Editing a nanobody against nucleoid-associated protein glr3498

The target was nucleoid-associated protein glr3498 from Gloeobacter violaceus.

Target sequence: MSKGFGPMGQFQEALKRVKQIQEGSAKLQDELAALSIEGVAGGGLVKVTLSGNQEPTGVTIDPQLLSESKEVVEDLLLTAYKDAYTKSAETMKAKMQELTGGMELPPGLGF

Starting nanobody, numbered sequentially: EVKLVESGGGLVQPGGSLRLSCAASGFTVSKSFMGWYRQTPGKQRDLVADINPEGYTNYGDSVKGRFTISRDNTKNTVYLQMNSLKPEDTAVYYCARFAREGGRGGAYWGQGTQVTVSS

Predicted complex (target, then binder):
């Protein structure tokens, strides 16, 4: 117990955990960047894709919607973006929880 | 056959309230992207509120905090509760359903119901 588990040993174990989280975080960011997360509105008439890091990667508008007013198209586009953003944020949260085993991270830790 | 029937419009004094109803047939409201839009003469339709199948809602900036979209899945009906009404809320209010269904996709609109806010 006294060998490597005194105040210095507890400090060293904390440093190991932080380092493991930082390394997993970098790998997670690469993983998230490779995902394609789709938000939809109008029952599929508008689709917006984001990466797992919320980077915009695509927009699709069904031609049937283009006969509607600019305002209707813009509203559905914004709604699809909000849906994609929510899904991307939920995916990031879920993968972060997998990384930490459910432990809450301090603010500013690598994300 | 998709059908949307709005009701509940009328004349009301500023500060008053109205509840609009949209009775739907030919599809299931709870599985659909539904909305309320409004239009004044000479202008395009503006978003009032929408609700997706999961129950998430969006509102136009001018009605946030005053209007509430909801649905009753047992009656296959969408509602718009309109509180603290202002003269600028005067418009024809349309219920809408948006869907992508092969050759029957696109926007479906009701006939509209007039709301007039005047002293």
């Amino acid at each position: 117990m006294s060998k490597g588990f005194g105040p210095m040993g507890q400090f060293q174990e904390a440093l190991k955990r932080v380092k493991q989280i930082q390394e997993g975080s970098a790998k997670l960011q690469d993983e998230l960047a490779a995902l394609s997360i789709e938000g939809v509105a109008g029952g599929g008439l508008v689709k917006v894709t984001l990466s797992g890091n919320q980077e915009p990667t695509g927009v699709t508008i069904d031609p049937q919607l283009l006969s509607e007013s600019k305002e209707v198209v813009e509203d559905l586009l914004l709604t699809a973006y909000k849906d994609a953003y929510t899904k991307s944020a939920e995916t990031m949260k879920a993968k972060m929880q997998e990384l930490t085993g459910g432990m809450e991270l301090p603010p500013g830790l690598g994300f | 056959e998709v059908k949307l029937v709005e009701s509940g419009g009328g004349l009301v004094q500023p500060g008053g309230s109205l509840r609009l109803s949209c009775a739907a047939s030919g599809f299931t409201v709870s599985k659909s992207f539904m909305g309320w839009y409004r239009q004044t003469p000479g202008k395009q339709r503006d978003l009032v509120a929408d609700i997706n199948p999961e129950g998430y809602t969006n509102y136009g900036d001018s009605v946030k905090g005053r209007f509430t979209i909801s649905r009753d899945n047992t009656k296959n009906t969408v509602y718009l509760q309109m509180n603290s009404l202002k003269p600028e809320d005067t418009a024809v209010y349309y219920c809408a359903r948006f869907a992508r269904e092969g050759g029957r996709g696109g926007a479906y609109w009701g006939q509209g119901t007039q709301v007039t806010v005047s002293s």

All structures and binding effects here were computed rather than measured, and may be mistaken.

1. The first round paired p.Phe33Tyr in CDR1 with p.Ala107Val in CDR3. In the starting template, Phe33 lay against target Ala41, Gly42, Leu76 and Thr79, and Ala107 against target Glu68. Under these edits, predicted binding was essentially unaffected, and the template stayed. Val107 kept the Glu68 contact, while Tyr33 lost only Thr79.

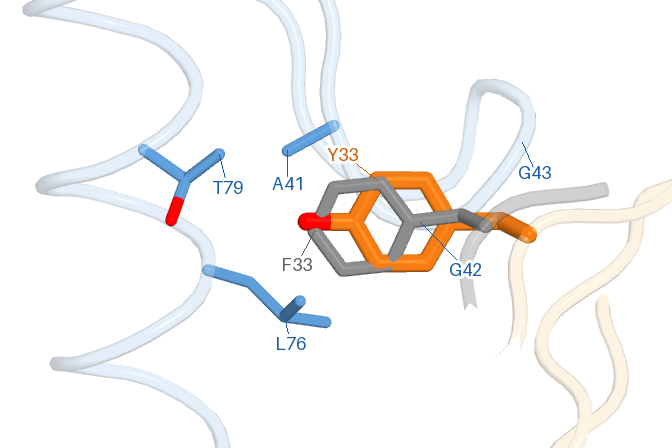
p.Phe33Tyr near target Ala41, Gly42, Leu76 and Thr79, with the old side chain gray, the new one orange and target residues blue. Each close-up shows one of several predicted models, with close polar atoms joined by dashes; the text counts only contacts that most of the models share.

2. In CDR3, p.Arg104Lys and p.Ala107Leu replaced residues that grazed target Gln64 and rested on target Glu68, respectively. The variant showed probably poorer predicted binding and was dropped. It could not be placed reliably, so contacts offered no explanation.

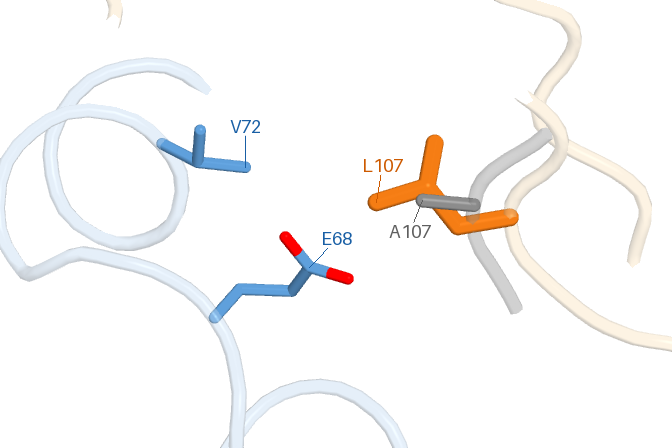
p.Ala107Leu with target Glu68 and Val72.

3. The same positions, beside target Gln64 and Glu68, received p.Arg104Lys and p.Ala107Val. Modeling suggested that the binder lost affinity, and neither edit was kept. The pose was uncertain. Lys104 was common to this round and the last, but was never tested alone.

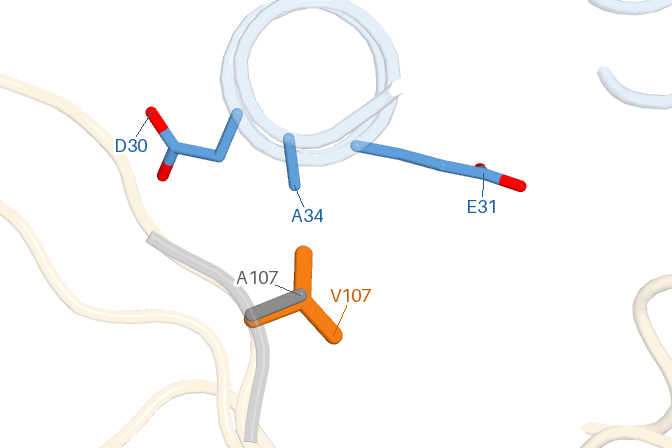
p.Ala107Val with target Asp30, Glu31 and Ala34, the old binder overlaid on the new pose.

4. On its own, p.Phe33Tyr added a hydroxyl to the ring facing target Ala41, Gly42, Leu76 and Thr79. The edit weakened predicted binding and was discarded. No dependable pose emerged. Comparison with round 1 suggested that Val107 had offset a cost of the tyrosine.

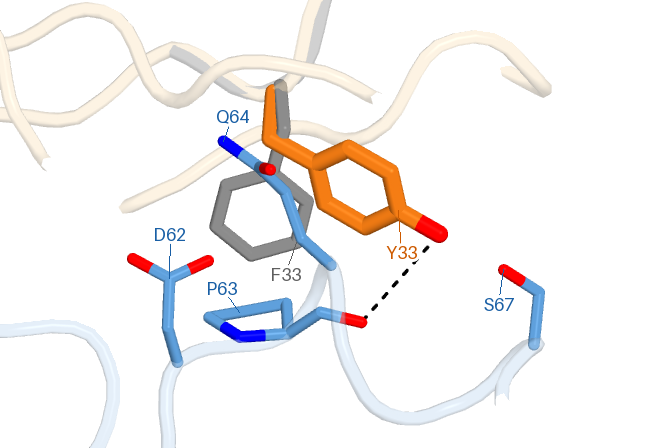
p.Phe33Tyr with target Asp62, Pro63, Gln64 and Ser67, the old binder overlaid on the new pose.

5. The edit p.Gly105Thr replaced a CDR3 glycine whose backbone hydrogen-bonded to target Gln64. Given this edit, expected binding was about unaltered, and the template stood. Thr105 leaned on Gln64 instead. Binder Tyr56 gained a hydrogen bond to target Thr86, but binder Tyr37 left target Val72, and binder Lys64 approached the like-charged target Lys82. These changes may have cancelled out.

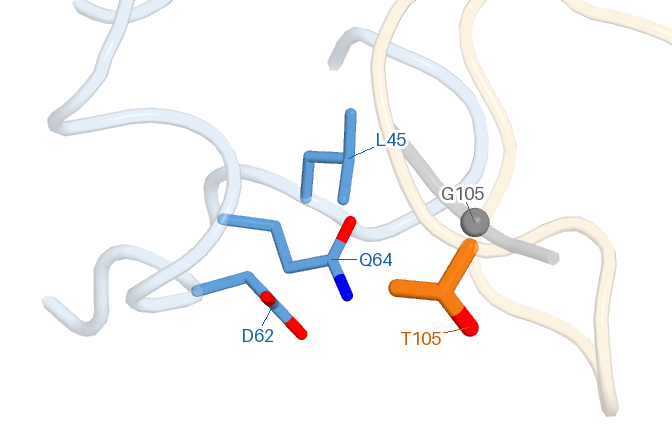
p.Gly105Thr with target Leu45, Asp62 and Gln64.

6. Through p.Phe98Trp, a larger ring entered CDR3 where phenylalanine had nestled among target Gly42, Leu45, Val72 and Leu76. Predicted affinity fell, so Phe98 stayed. There was no trustworthy pose, but the indole was plausibly too bulky for this hydrophobic patch.

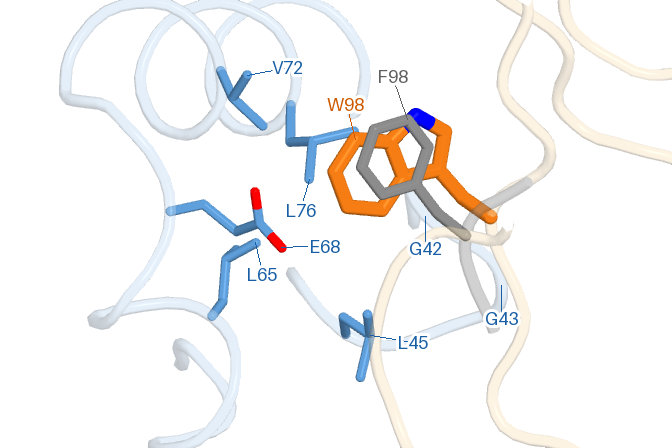
p.Phe98Trp with target Gly42, Leu45, Val72 and Leu76.

7. In CDR2, p.Asp50Leu removed a carboxylate from a residue hydrogen-bonded to target Thr79. Under this edit, modelled binding was worse, and Asp50 was retained. The new contacts were unresolved; leucine's inability to form side-chain hydrogen bonds was one possible cause.

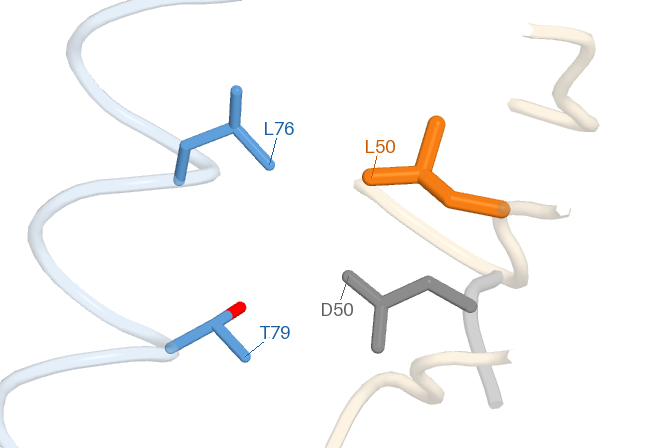
p.Asp50Leu with target Leu76 and Thr79.

8. The edit p.Gly106Phe altered a CDR3 residue that only brushed target Leu45 and Gln64. The variant showed roughly unchanged predicted binding and was not adopted. The ring remained peripheral, apparently adding little packing. Binder Arg100 and Gly105 gained backbone hydrogen bonds to target Gly43 and Asp62, respectively, while binder Tyr37 lost target Val72 and binder Lys64 neared target Lys82.

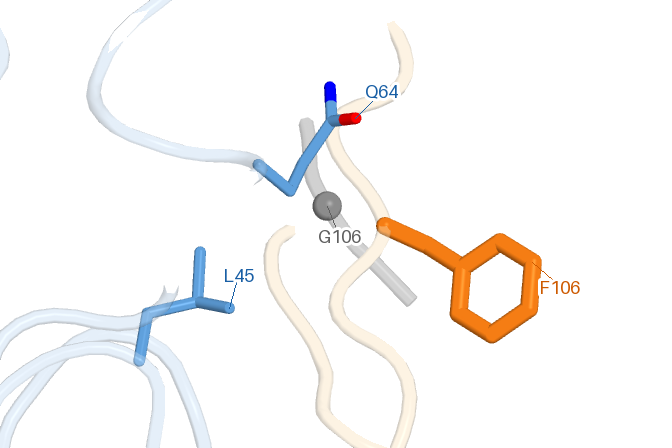
p.Gly106Phe with target Leu45 and Gln64.

9. Together, p.Phe33His and p.Ala107Lys changed the ring on target Ala41, Gly42, Leu76 and Thr79 and the alanine on target Glu68. Modeling suggested a loss of affinity, and both were dropped. Although lysine could in principle pair with Glu68, no reliable pose supported this, and neither edit could be blamed separately.

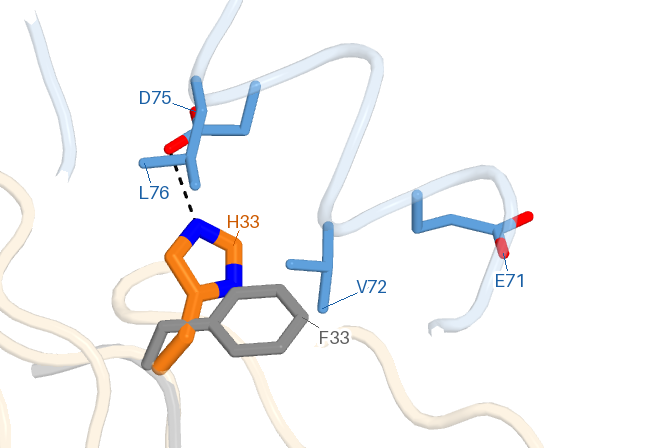
p.Phe33His with target Glu71, Val72, Asp75 and Leu76, the old binder overlaid on the new pose.

10. In CDR2, p.Asn58Asp put a negative charge on a residue hydrogen-bonded to target Lys82. The edit weakened computed binding and was rejected. The complex was too uncertain to show a salt bridge. A further acid near binder Asp50 and the target's acidic helix may have been unfavorable.

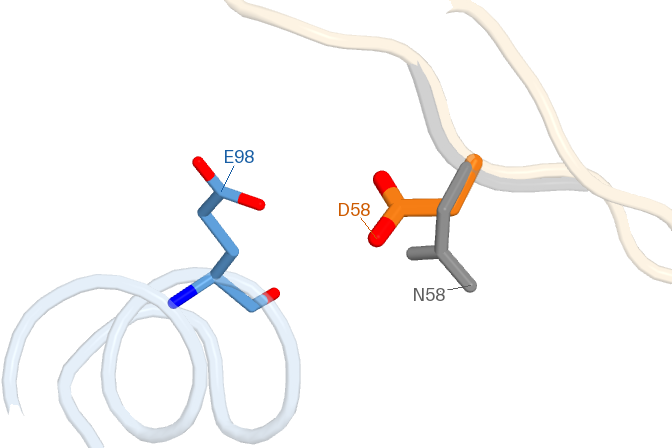
p.Asn58Asp with target Glu98, the old binder overlaid on the new pose.

11. The edits p.Gly106Ser and p.Ala107Val changed neighbors that skimmed target Leu45 and Gln64 and lay on target Glu68, respectively. Given this pair, the model expected improved binding, and the variant became the template. Both positions kept their partners, so contacts did not explain the gain. Serine and valine may have stiffened the loop.

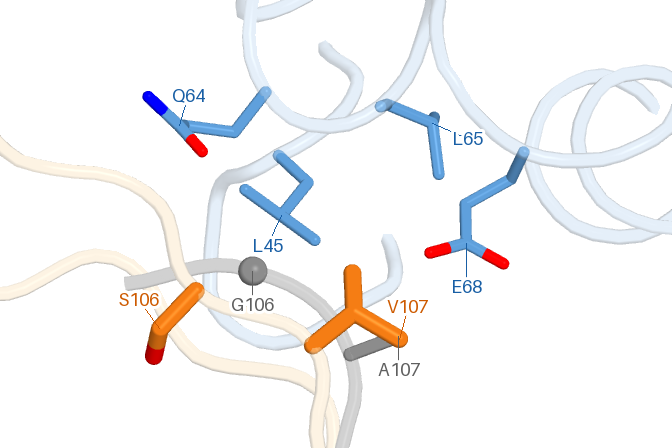
p.Gly106Ser and p.Ala107Val with target Leu45, Gln64, Leu65 and Glu68.

12. The binder was next modified through p.Arg100His and p.Val107Ile. In CDR3, Arg100 had touched target Gly44 and Leu45, salt-bridged to Asp62 and shared a backbone hydrogen bond with Gly43; Val107 had touched target Glu68. Predicted affinity held about steady, and the template stayed. His100 kept the packing and hydrogen-bonded to Asp62, without the salt bridge or Gly43 bond. Ile107 additionally reached target Leu45 and Leu65, perhaps compensating.

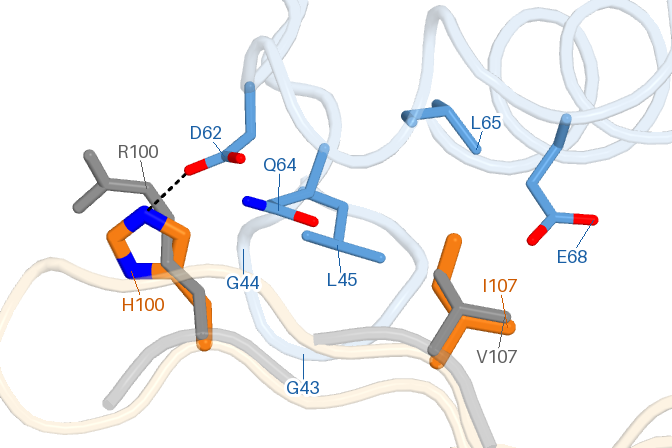
p.Arg100His and p.Val107Ile with target Gly43, Leu45, Asp62, Leu65 and Glu68.

13. This round combined p.Asp50Lys and p.Gly105His. Template Asp50 now sat near the like-charged target Asp75, and Gly105 lightly touched target Leu45, Asp62 and Gln64. Under these edits, predicted binding was far worse, and both were abandoned. No credible pose remained. Crowding at either position might have outweighed any relief of charge repulsion.

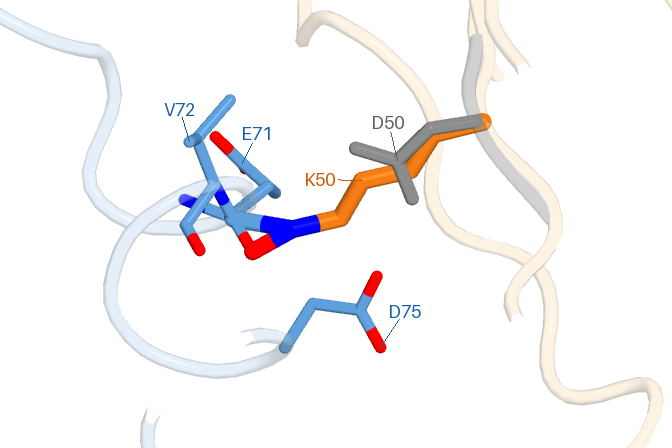
p.Asp50Lys with target Glu71, Val72 and Asp75, the old binder overlaid on the new pose.

14. With p.Phe33Asn, a small amide replaced the ring covering target Ala41, Gly42, Leu76 and Thr79. The variant showed much poorer predicted binding and was discarded. Its placement was unreliable, but asparagine probably could not cover this largely nonpolar surface.

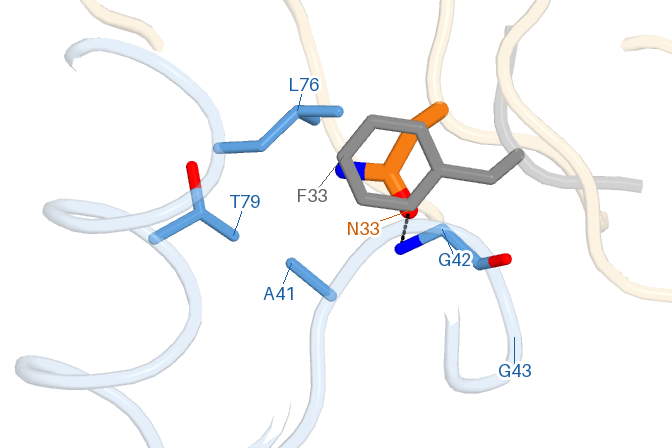
p.Phe33Asn with target Ala41, Gly42, Leu76 and Thr79.

15. Alone, p.Val107Lys introduced a positive charge where valine had rested on target Glu68. Modeling suggested a large loss of affinity, so Val107 stayed. No settled pose was found. Despite Glu68, the site may have favored a compact or beta-branched nonpolar residue, with target Leu45 and Leu65 nearby.

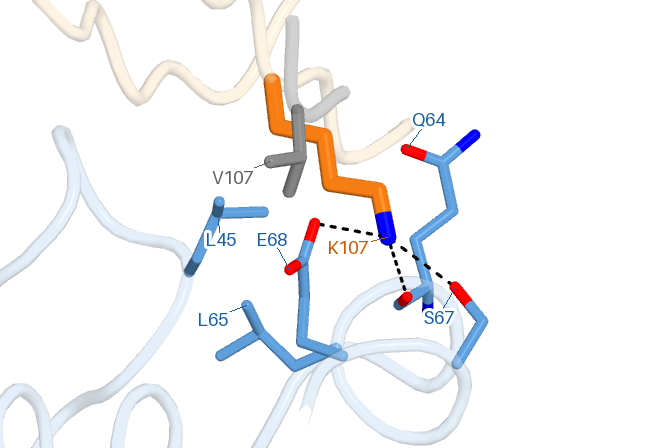
p.Val107Lys with target Leu45, Leu65 and Glu68.

16. The edits p.Phe33Tyr and p.Arg104Lys came together. Phe33 contacted target Ala41, Gly42, Leu76 and Thr79, while Arg104 grazed target Asp62. The pair slightly improved predicted binding and entered the template. Tyr33 traded Thr79 for target Gly43, Lys104 stayed marginal, and binder Asn58 lost its hydrogen bond to target Lys82. Both edits had appeared in poorer variants, so their effect seemingly depended on each other or on Ser106 and Val107.

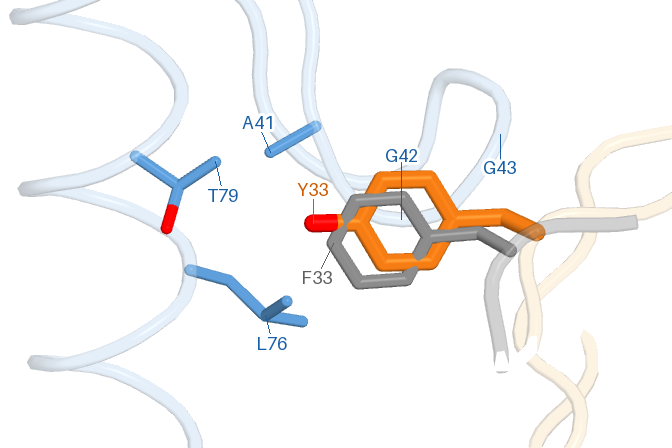
p.Phe33Tyr with target Ala41, Gly42, Gly43, Leu76 and Thr79.

17. In CDR2, p.Pro53Ala replaced a proline with no consistent target contact. Given this edit, expected binding was slightly improved, and it was kept. Ala53 made no lasting contact either, suggesting an indirect effect through loop shape or flexibility.

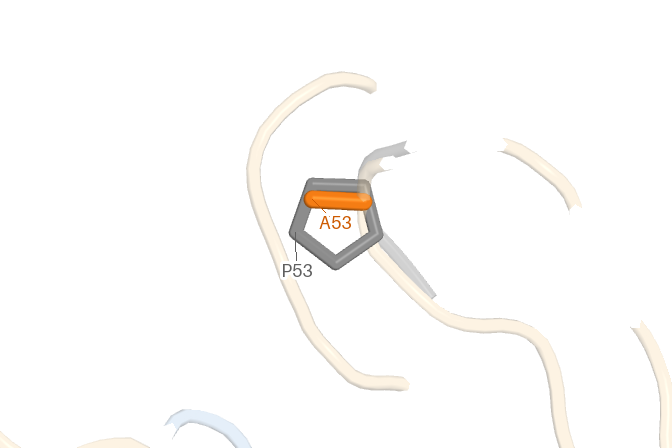
p.Pro53Ala, with no target residue close enough to draw.

The best design came from round 17 and carried p.Phe33Tyr, p.Pro53Ala, p.Arg104Lys, p.Gly106Ser and p.Ala107Val. Its predicted binding was far better than that of the starting nanobody, with moderate confidence in the modelled interface.

Final sequence: EVKLVESGGGLVQPGGSLRLSCAASGFTVSKSYMGWYRQTPGKQRDLVADINAEGYTNYGDSVKGRFTISRDNTKNTVYLQMNSLKPEDTAVYYCARFAREGGKGSVYWGQGTQVTVSS

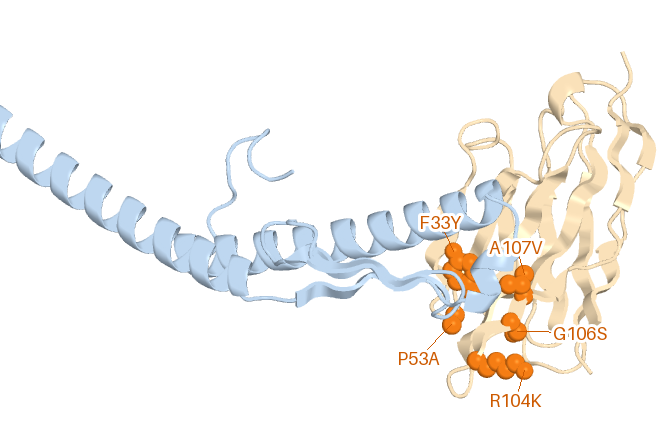
The final complex, with the target pale blue, the binder pale orange and side chains differing from the start as orange spheres.

Overall, the predictions favored aromatic rings over the target's glycine loop and adjoining hydrophobic surface: binder Phe98 against Gly42, Leu45, Val72 and Leu76, and binder Phe33, or Tyr33 in a suitable background, against Ala41, Gly42 and Leu76. In CDR3 they favored Ser106 together with a beta-branched nonpolar residue at 107, beside target Glu68. Position 100 suited a hydrogen-bond donor for target Asp62, either arginine or, alongside Ile107, histidine.

In the final model, binder Asn58 hydrogen-bonded to target Thr79, and the binder's Gly105 backbone to target Asp62. Framework residues Tyr37, Gln44, Leu47 and Trp109, which were never edited, covered the target from Glu68 to Asp75.

The predictions disfavored asparagine at binder position 33, tryptophan at 98 and leucine at 50. They also went against charges that merely looked complementary: lysine at 107, aspartate at 58 and, at least together with His105, lysine at 50.